A nanobody against the ribonuclease P protein of Croceibacter atlanticus

Let us begin with a lysine that projects from a helix and meets both acidic and aromatic side chains on our starting nanobody. It belongs to the target, the ribonuclease P protein component of Croceibacter atlanticus. All structures and outcomes here are computed predictions, not measurements.

Target: MDQSFPNTEHLKGKTLINELFLNGKSVTAYPLRMYYIPLKDNDVKGFKVGVSVPKRNFKLAVHRNRIKRLLRESFRKNKYLVYNGTTQHFALLIVYIGKETPEYEFVETKFKKLVGAFLKAVS

Starting nanobody: QVQLQESGGGLVQAGGSLRLSCAASGSPVSKNDMTWYRQAPGKQREWVATMWSDGDTFYASSVEGRFTLSRDNAKNTVYLQMNSLKPEDTAVYYCNLYKDGRQYWGQGTQVTVSS

Predicted structure:
Amino acid sequence: MDQSFPNTEHLKGKTLINELFLNGKSVTAYPLRMYYIPLKDNDVKGFKVGVSVPKRNFKLAVHRNRIKRLLRESFRKNKYLVYNGTTQHFALLIVYIGKETPEYEFVETKFKKLVGAFLKAVS
Amino acid sequence: QVQLQESGGGLVQAGGSLRLSCAASGSPVSKNDMTWYRQAPGKQREWVATMWSDGDTFYASSVEGRFTLSRDNAKNTVYLQMNSLKPEDTAVYYCNLYKDGRQYWGQGTQVTVSS
Repeated sequence: MDQSFPNTEHLKGKTLINELFLNGKSVTAYPLRMYYIPLKDNDVKGFKVGVSVPKRNFKLAVHRNRIKRLLRESFRKNKYLVYNGTTQHFALLIVYIGKETPEYEFVETKFKKLVGAFLKAVS
Repeated sequence: QVQLQESGGGLVQAGGSLRLSCAASGSPVSKNDMTWYRQAPGKQREWVATMWSDGDTFYASSVEGRFTLSRDNAKNTVYLQMNSLKPEDTAVYYCNLYKDGRQYWGQGTQVTVSS
């Protein structure tokens, strides 16, 4: 199975990110929240996935970047749970809304719960 | 090596019940994420329900309240209790074990719900 997270799957562009925050739906498995919006077909191949860590909760970039790496790793290792669970493609933004620096195993556990909530919401 | 065998499918009238089993070998169901998918003729495979390794369960909205996951760790088996079956539940049901970025699939069991 491919566990890569290639550039073509990355959520990019301020317009799509703004659309997610303004009009997207969300699911939560604290300390993770995921915003999602369906992608139109044909010109977009597959999911577009991004991660975010708010500056207000973590003032140092080194801490935010560490948490972002944990989120990306969780997605990369478990993306088949997302992709196999729906026939639609989505833009996803995974946000760390906690205030404490987490360990990987905790993040991965909560990411799986977040996926469960997402799959239920879009089924 | 990990192997999965589904059983318990069959023909049942609408409103009836079936219990599907997924017997696993080569890895414990208690340490892996176990998922049921289904595929009706001419349709794409769809997610039905998942039991995470910690025992927490999630269900598709179309089956929530009617289907229940459980497991027997001593028999290394996951069950899908399907109640109040509808014709739209007709499909081949597949068990999936997800471990360390690899998916393992059973051969599927046919469920047919007549009106």

Numbering is sequential along each chain, without an antibody scheme. Our lysine is target Lys113, which pairs with Asp54 and Asp56 and lies against Trp52 and Phe58, all in the binder's CDR2 loop. In CDR1, Asp33 pairs with target Lys112. In CDR3, Tyr98 and Gln103 meet a helical stretch carrying target Lys77, Tyr80 and Asn84. Each round makes substitutions in the best binder so far, the incumbent.

Round 1. What Asp33Pro+Gln103Leu does to predicted binding is improve it greatly. Position 33 trades its salt bridge with target Lys112 for packing against target Leu81. Leu103 gives up glutamine's contact with target Met1 and hydrogen bond to Asn84, and rests on Tyr80 and Asn84. Nonpolar side chains seem to suit this patch, though we cannot divide the credit here. Both substitutions carry forward.

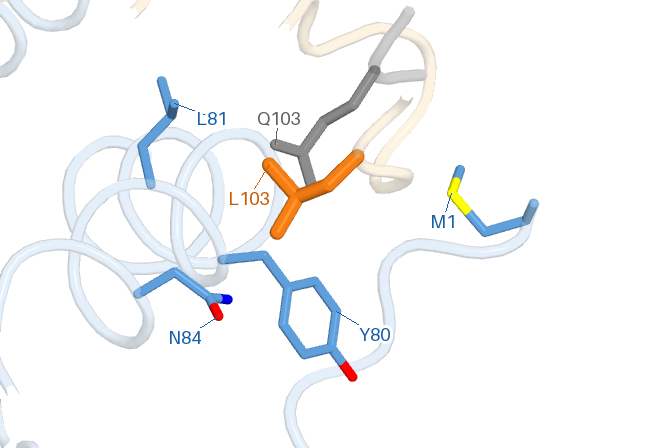
Gln103Leu, with the old side chain gray, the new one orange, and target Met1, Tyr80, Leu81 and Asn84 blue. The close-ups each come from a single predicted structure, whose polar contacts are dashed; only those that persist from model to model count as bonds in the text.

Round 2. Swap in Phe58Arg and we expect a much weaker binder. The phenyl ring lies on target Lys113 and Gly116, whereas the variant cannot be placed reliably. Arginine plausibly sacrifices that packing while bringing positive charge beside a lysine.

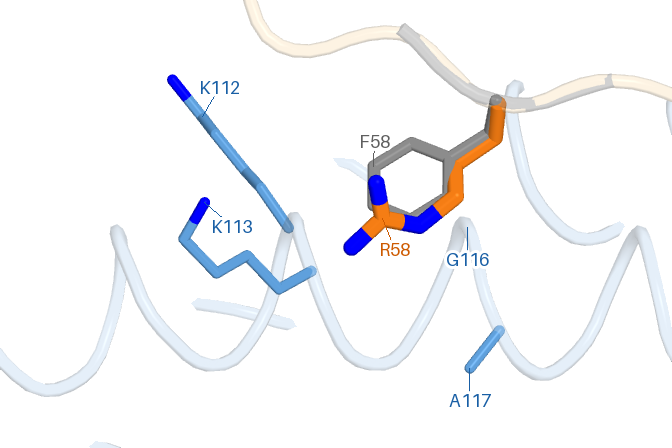
Phe58Arg laid onto the earlier design's pose, near target Lys113 and Gly116.

Round 3. Here is the binder carrying Trp52Tyr+Arg102His, which falls far below the incumbent in predicted binding. Tyrosine keeps tryptophan's hydrogen bond to the target's Lys112 backbone and adds one to Gly116, but loses packing on Leu81 and Val115. Position 102, previously unengaged, reaches target Met1, and binder Asp54 gains a salt bridge with target Lys113. With gains alongside losses, the contacts do not clearly explain the drop.

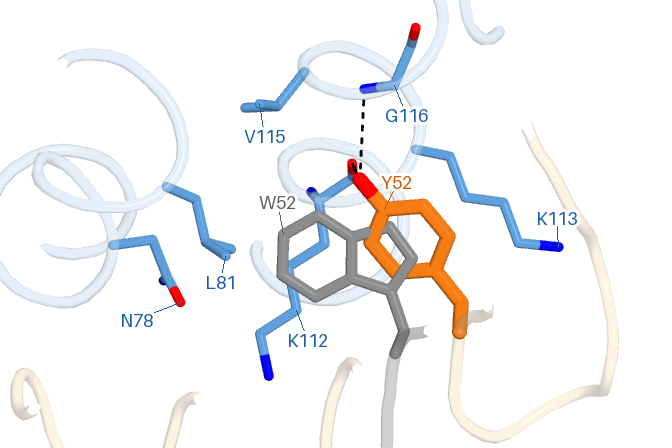
Trp52Tyr among target Leu81, Lys112, Val115 and Gly116.

Round 4. In the Asp56Phe+Leu103Thr variant, the modelled interaction is severely weakened. No dependable arrangement emerges. We remove the charge that pairs with target Lys113 and shorten the side chain covering target Tyr80 and Asn84; either could be responsible.

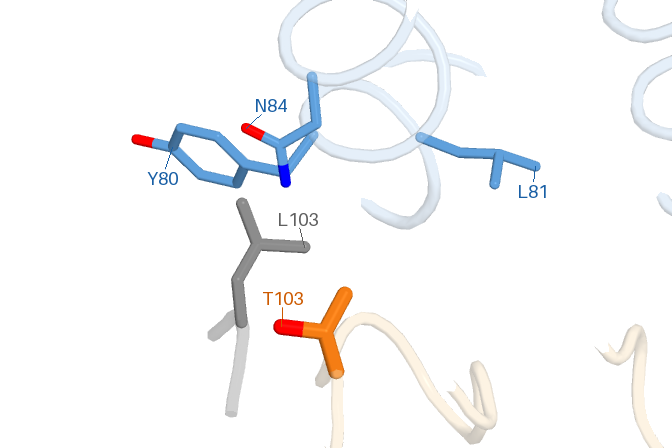
Leu103Thr beside target Tyr80, Leu81 and Asn84.

Round 5. Now we look at Arg102Lys. The predicted call: essentially no change in binding. Neither side chain holds a lasting contact with the target, and the charge is conserved. The incumbent keeps arginine.

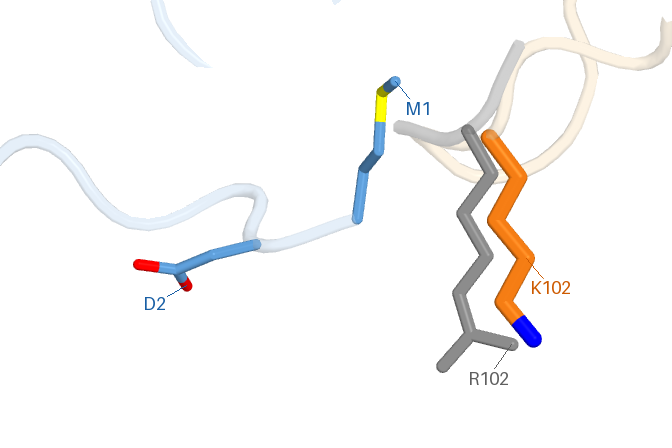
Arg102Lys with target Met1 and Asp2.

Round 6. The binder with Phe58Trp is a far weaker predicted hit than the incumbent. Phenylalanine fits against target Lys113 and Gly116, but the tryptophan variant finds no convincing placement. Glycine lets a ring lie close to a helix, and the larger indole may not fit that space.

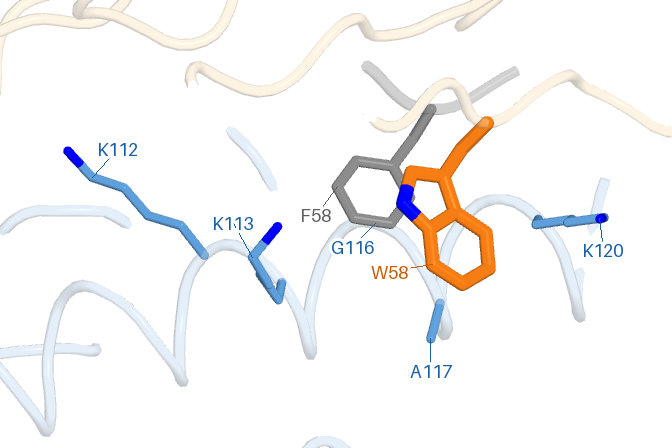
Phe58Trp near target Lys113, Gly116 and Ala117.

Round 7. What Ser53Thr does to computed binding is essentially nothing. Both residues only graze target Lys112, so the extra methyl group apparently has little to engage. Serine stays.

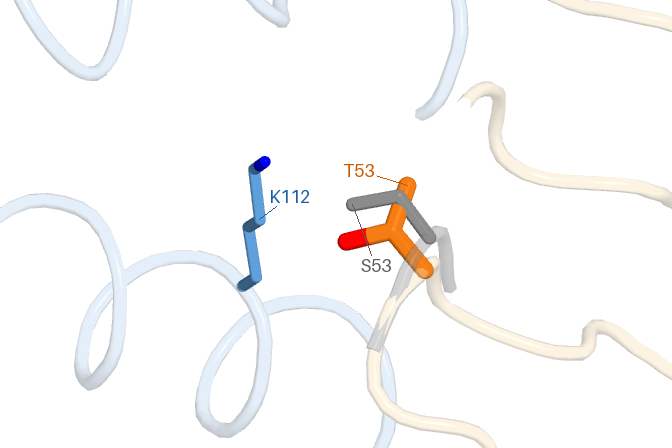
Ser53Thr beside target Lys112.

Round 8. Swap in Thr35Gly+Asp56Thr and predicted binding ends up much weaker, with the complex left uncertain. Binder Thr35 only brushes target Leu81, while binder Asp56 pairs with target Lys113. The lost charge is a natural suspect, but glycine could also loosen the nanobody's fold.

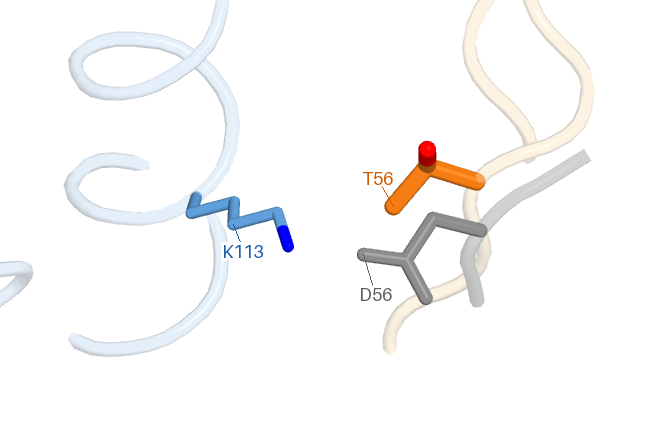
Asp56Thr beside target Lys113.

Round 9. Here we have Pro33Leu+Leu103Gln, which is predicted to bind far less well than the incumbent. The original residues cover target Leu81, Tyr80 and Asn84; their replacements yield no trustworthy pose. Losing proline's rigidity, leucine's nonpolar surface, or both may be the cause.

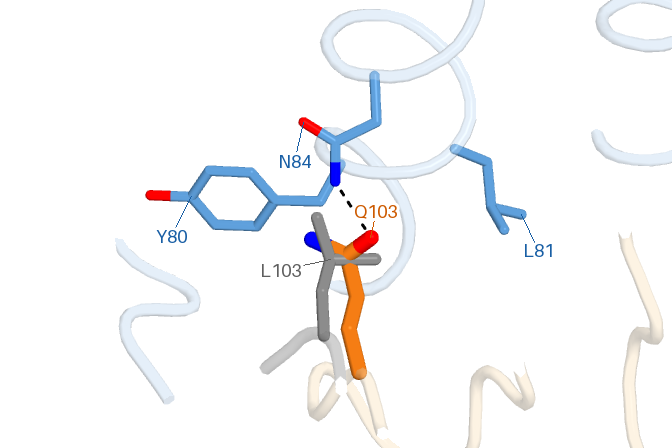
Leu103Gln near target Tyr80, Leu81 and Asn84.

Round 10. With Pro33Gly+Phe58Met, the computed interaction is greatly weakened, and its geometry is unresolved. Glycine removes the ring touching target Leu81, while methionine replaces the flat face on target Lys113 and Gly116. Both add flexibility, which may make a snug fit costlier.

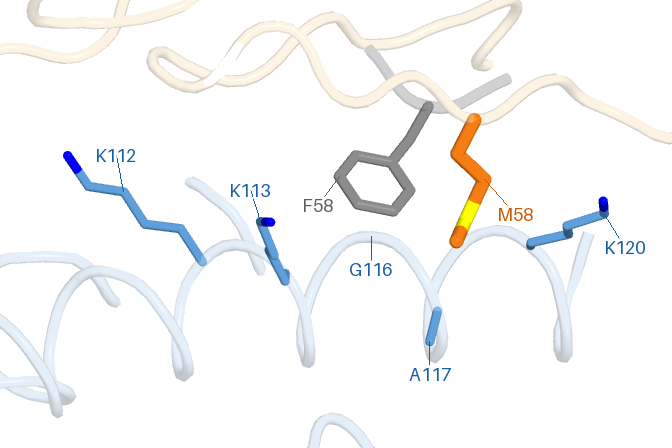
Phe58Met near target Lys113, Gly116 and Ala117.

Round 11. We turn to Thr35Ala+Asp100Tyr. The prediction: sharply reduced binding, with no reliable placement. Binder Thr35 scarcely reaches target Leu81, and binder Asp100 only skims target Asp2 and Gln3. Such marginal contacts do not explain so large a loss.

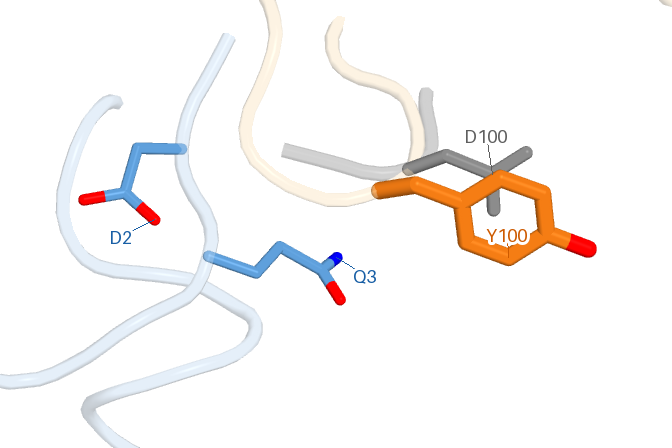
Asp100Tyr with target Asp2 and Gln3.

Round 12. The binder with Tyr59Asn+Tyr98Ile is a much weaker predicted hit, and its position is uncertain. Binder Tyr59 hardly meets target Lys120, but binder Tyr98 hydrogen-bonds to the target's Lys77 backbone and nestles among Lys77, Asn78, Tyr80 and Leu81. That makes position 98 the likelier cause, although this pair cannot establish it.

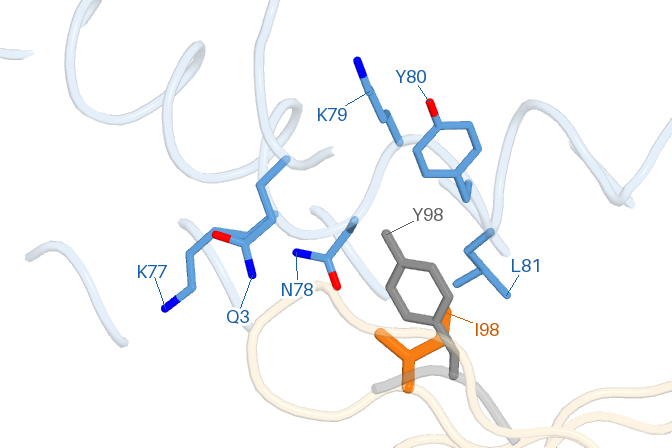
Tyr98Ile among target Lys77, Asn78, Tyr80 and Leu81.

Round 13. What Tyr98Phe+Leu103Phe does to modelled binding is reduce it steeply, leaving no credible arrangement. Position 98 loses the hydroxyl that can bond to the target's Lys77 backbone, and position 103 brings more bulk to target Tyr80 and Asn84. Either might spoil the fit.

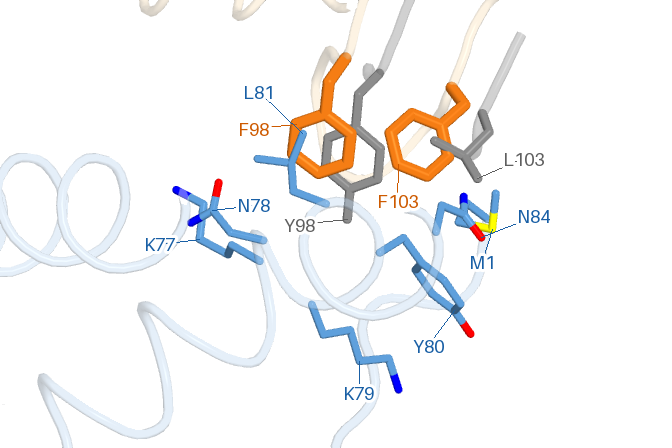
Tyr98Phe+Leu103Phe with target Lys77, Tyr80, Leu81 and Asn84.

Round 14. Swap in Asp100Asn+Gly101Phe and we expect a stronger binder. Position 100 stays at the fringe, near target Gln3. Where glycine made only glancing contact, Phe101 now lies against target Gln3, Arg76, Lys77 and Tyr80. The hydrocarbon stems of arginine and lysine make good partners for a ring, so this packing probably helps, though removing the charge at 100 may contribute. Both substitutions join the incumbent.

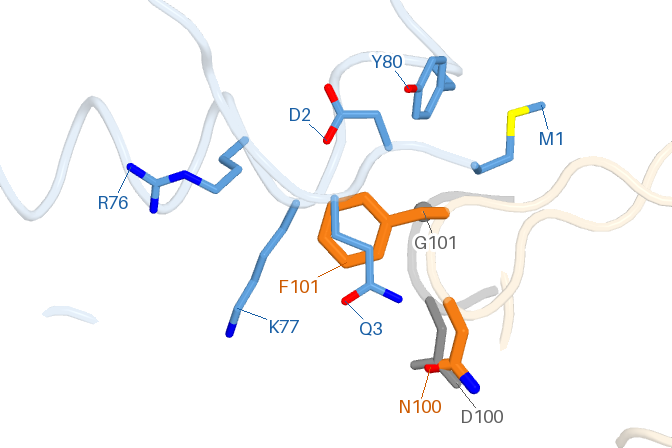
Asp100Asn+Gly101Phe with target Gln3, Arg76, Lys77 and Tyr80.

Round 15. Here is Leu103Gln alone, which trails the new incumbent badly in predicted binding. Packing on target Asn84 becomes a hydrogen bond. Meanwhile, binder Trp52 loses its bond to the target's Lys112 backbone, and binder Phe101 leaves target Tyr80. This isolated reversal supports leucine, perhaps because a polar contact here does not repay the cost of shedding water.

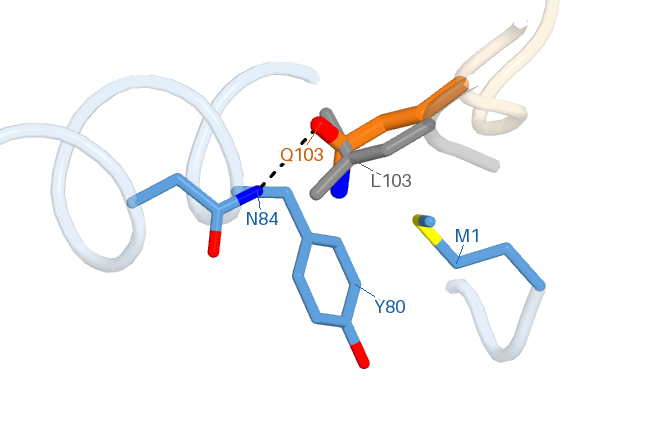
Leu103Gln beside target Met1, Tyr80 and Asn84.

Round 16. In the Tyr98Ile variant, the predicted interaction is drastically weakened, and no clear pose remains. Isoleucine offers neither the hydrogen bond to target Lys77 nor a broad ring for the surrounding helix. So this substitution is damaging even without its partner from round 12.

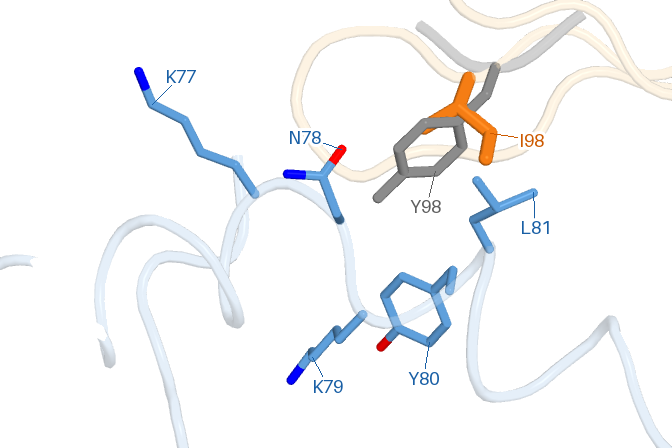
Tyr98Ile near target Lys77, Asn78, Tyr80 and Leu81.

Round 17. Consider Tyr98Phe+Arg102Lys. The predicted call: much weaker binding. Phe98 retains target Leu81 but loses the Lys77 backbone bond and the packing on Lys77, Asn78 and Tyr80. Position 102 loses only a faint touch on target Met1. Since Arg102Lys is neutral on the earlier incumbent, we infer that tyrosine's hydroxyl matters, probably by holding its ring in place.

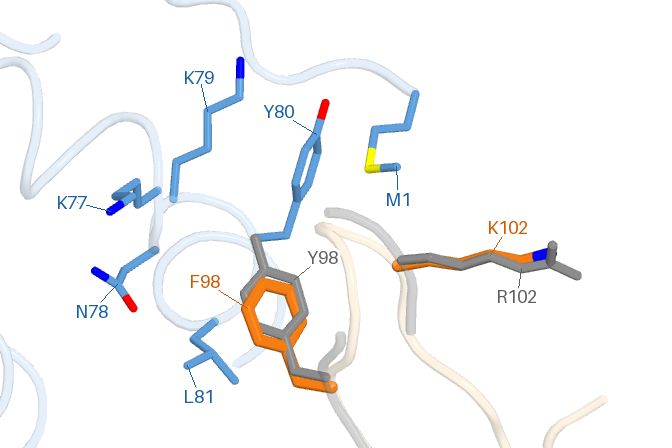
Tyr98Phe+Arg102Lys with target Met1, Lys77, Tyr80 and Leu81.

Round 18. The binder with Trp52Leu is a stronger predicted hit and becomes the incumbent. Tryptophan touches target Asn78, Leu81, Lys112 and Val115 and bonds to the Lys112 backbone; leucine simply rests on Lys112 and Lys113. Binder Asp54 gains a salt bridge with target Lys113, and binder Phe58 reaches target Ala117. A smaller residue may let its neighbours settle, but those gains also appear in round 3, so they cannot be the whole explanation.

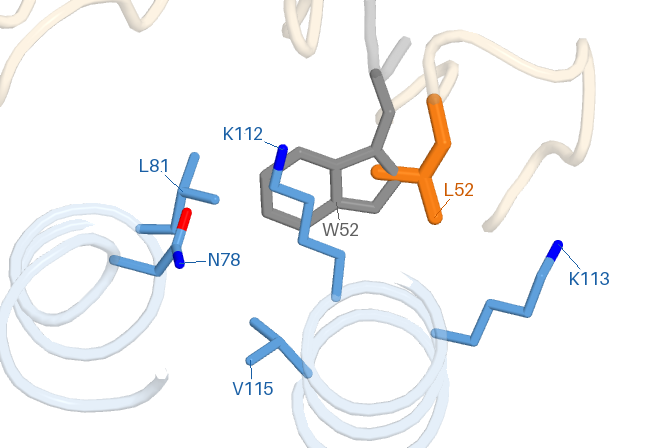
Trp52Leu among target Leu81, Lys112, Lys113 and Val115.

Our best design therefore carries Asp33Pro+Trp52Leu+Asp100Asn+Gly101Phe+Gln103Leu. It is predicted to bind far better than the start, through a confidently modelled interface.

Final nanobody: QVQLQESGGGLVQAGGSLRLSCAASGSPVSKNPMTWYRQAPGKQREWVATMLSDGDTFYASSVEGRFTLSRDNAKNTVYLQMNSLKPEDTAVYYCNLYKNFRLYWGQGTQVTVSS

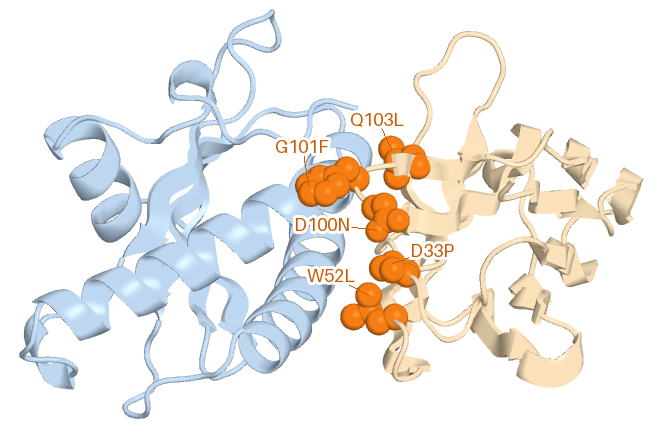
The final complex, target pale blue and binder pale orange, with side chains that differ from the start as orange spheres.

So what does this target want? Along its helical stretch from Arg76 to Asn84, the predictions favor nonpolar packing with a well-placed hydrogen bond. The binder supplies that bond through tyrosine at 98, accompanied by leucine at 103. Proline at 33 and phenylalanine at 101 extend the packing, though their support comes only from paired substitutions.

Around target Lys113, the predictions favor a binder with compact leucine at 52 and phenylalanine at 58, with aspartates at 54 and 56 answering the positive charge. The framework adds contacts we have not tested: binder Tyr37, Gln44 and Trp47 pack against the target, Ser61 hydrogen-bonds to it, and Glu64 pairs with target Lys120.

Binder positions 53 and 102 tolerate the conservative swaps tried singly. What the predictions discourage is arginine or tryptophan at 58, glutamine at 103, losing the ring or hydroxyl at 98 and, less certainly, removing the negative charge at 56.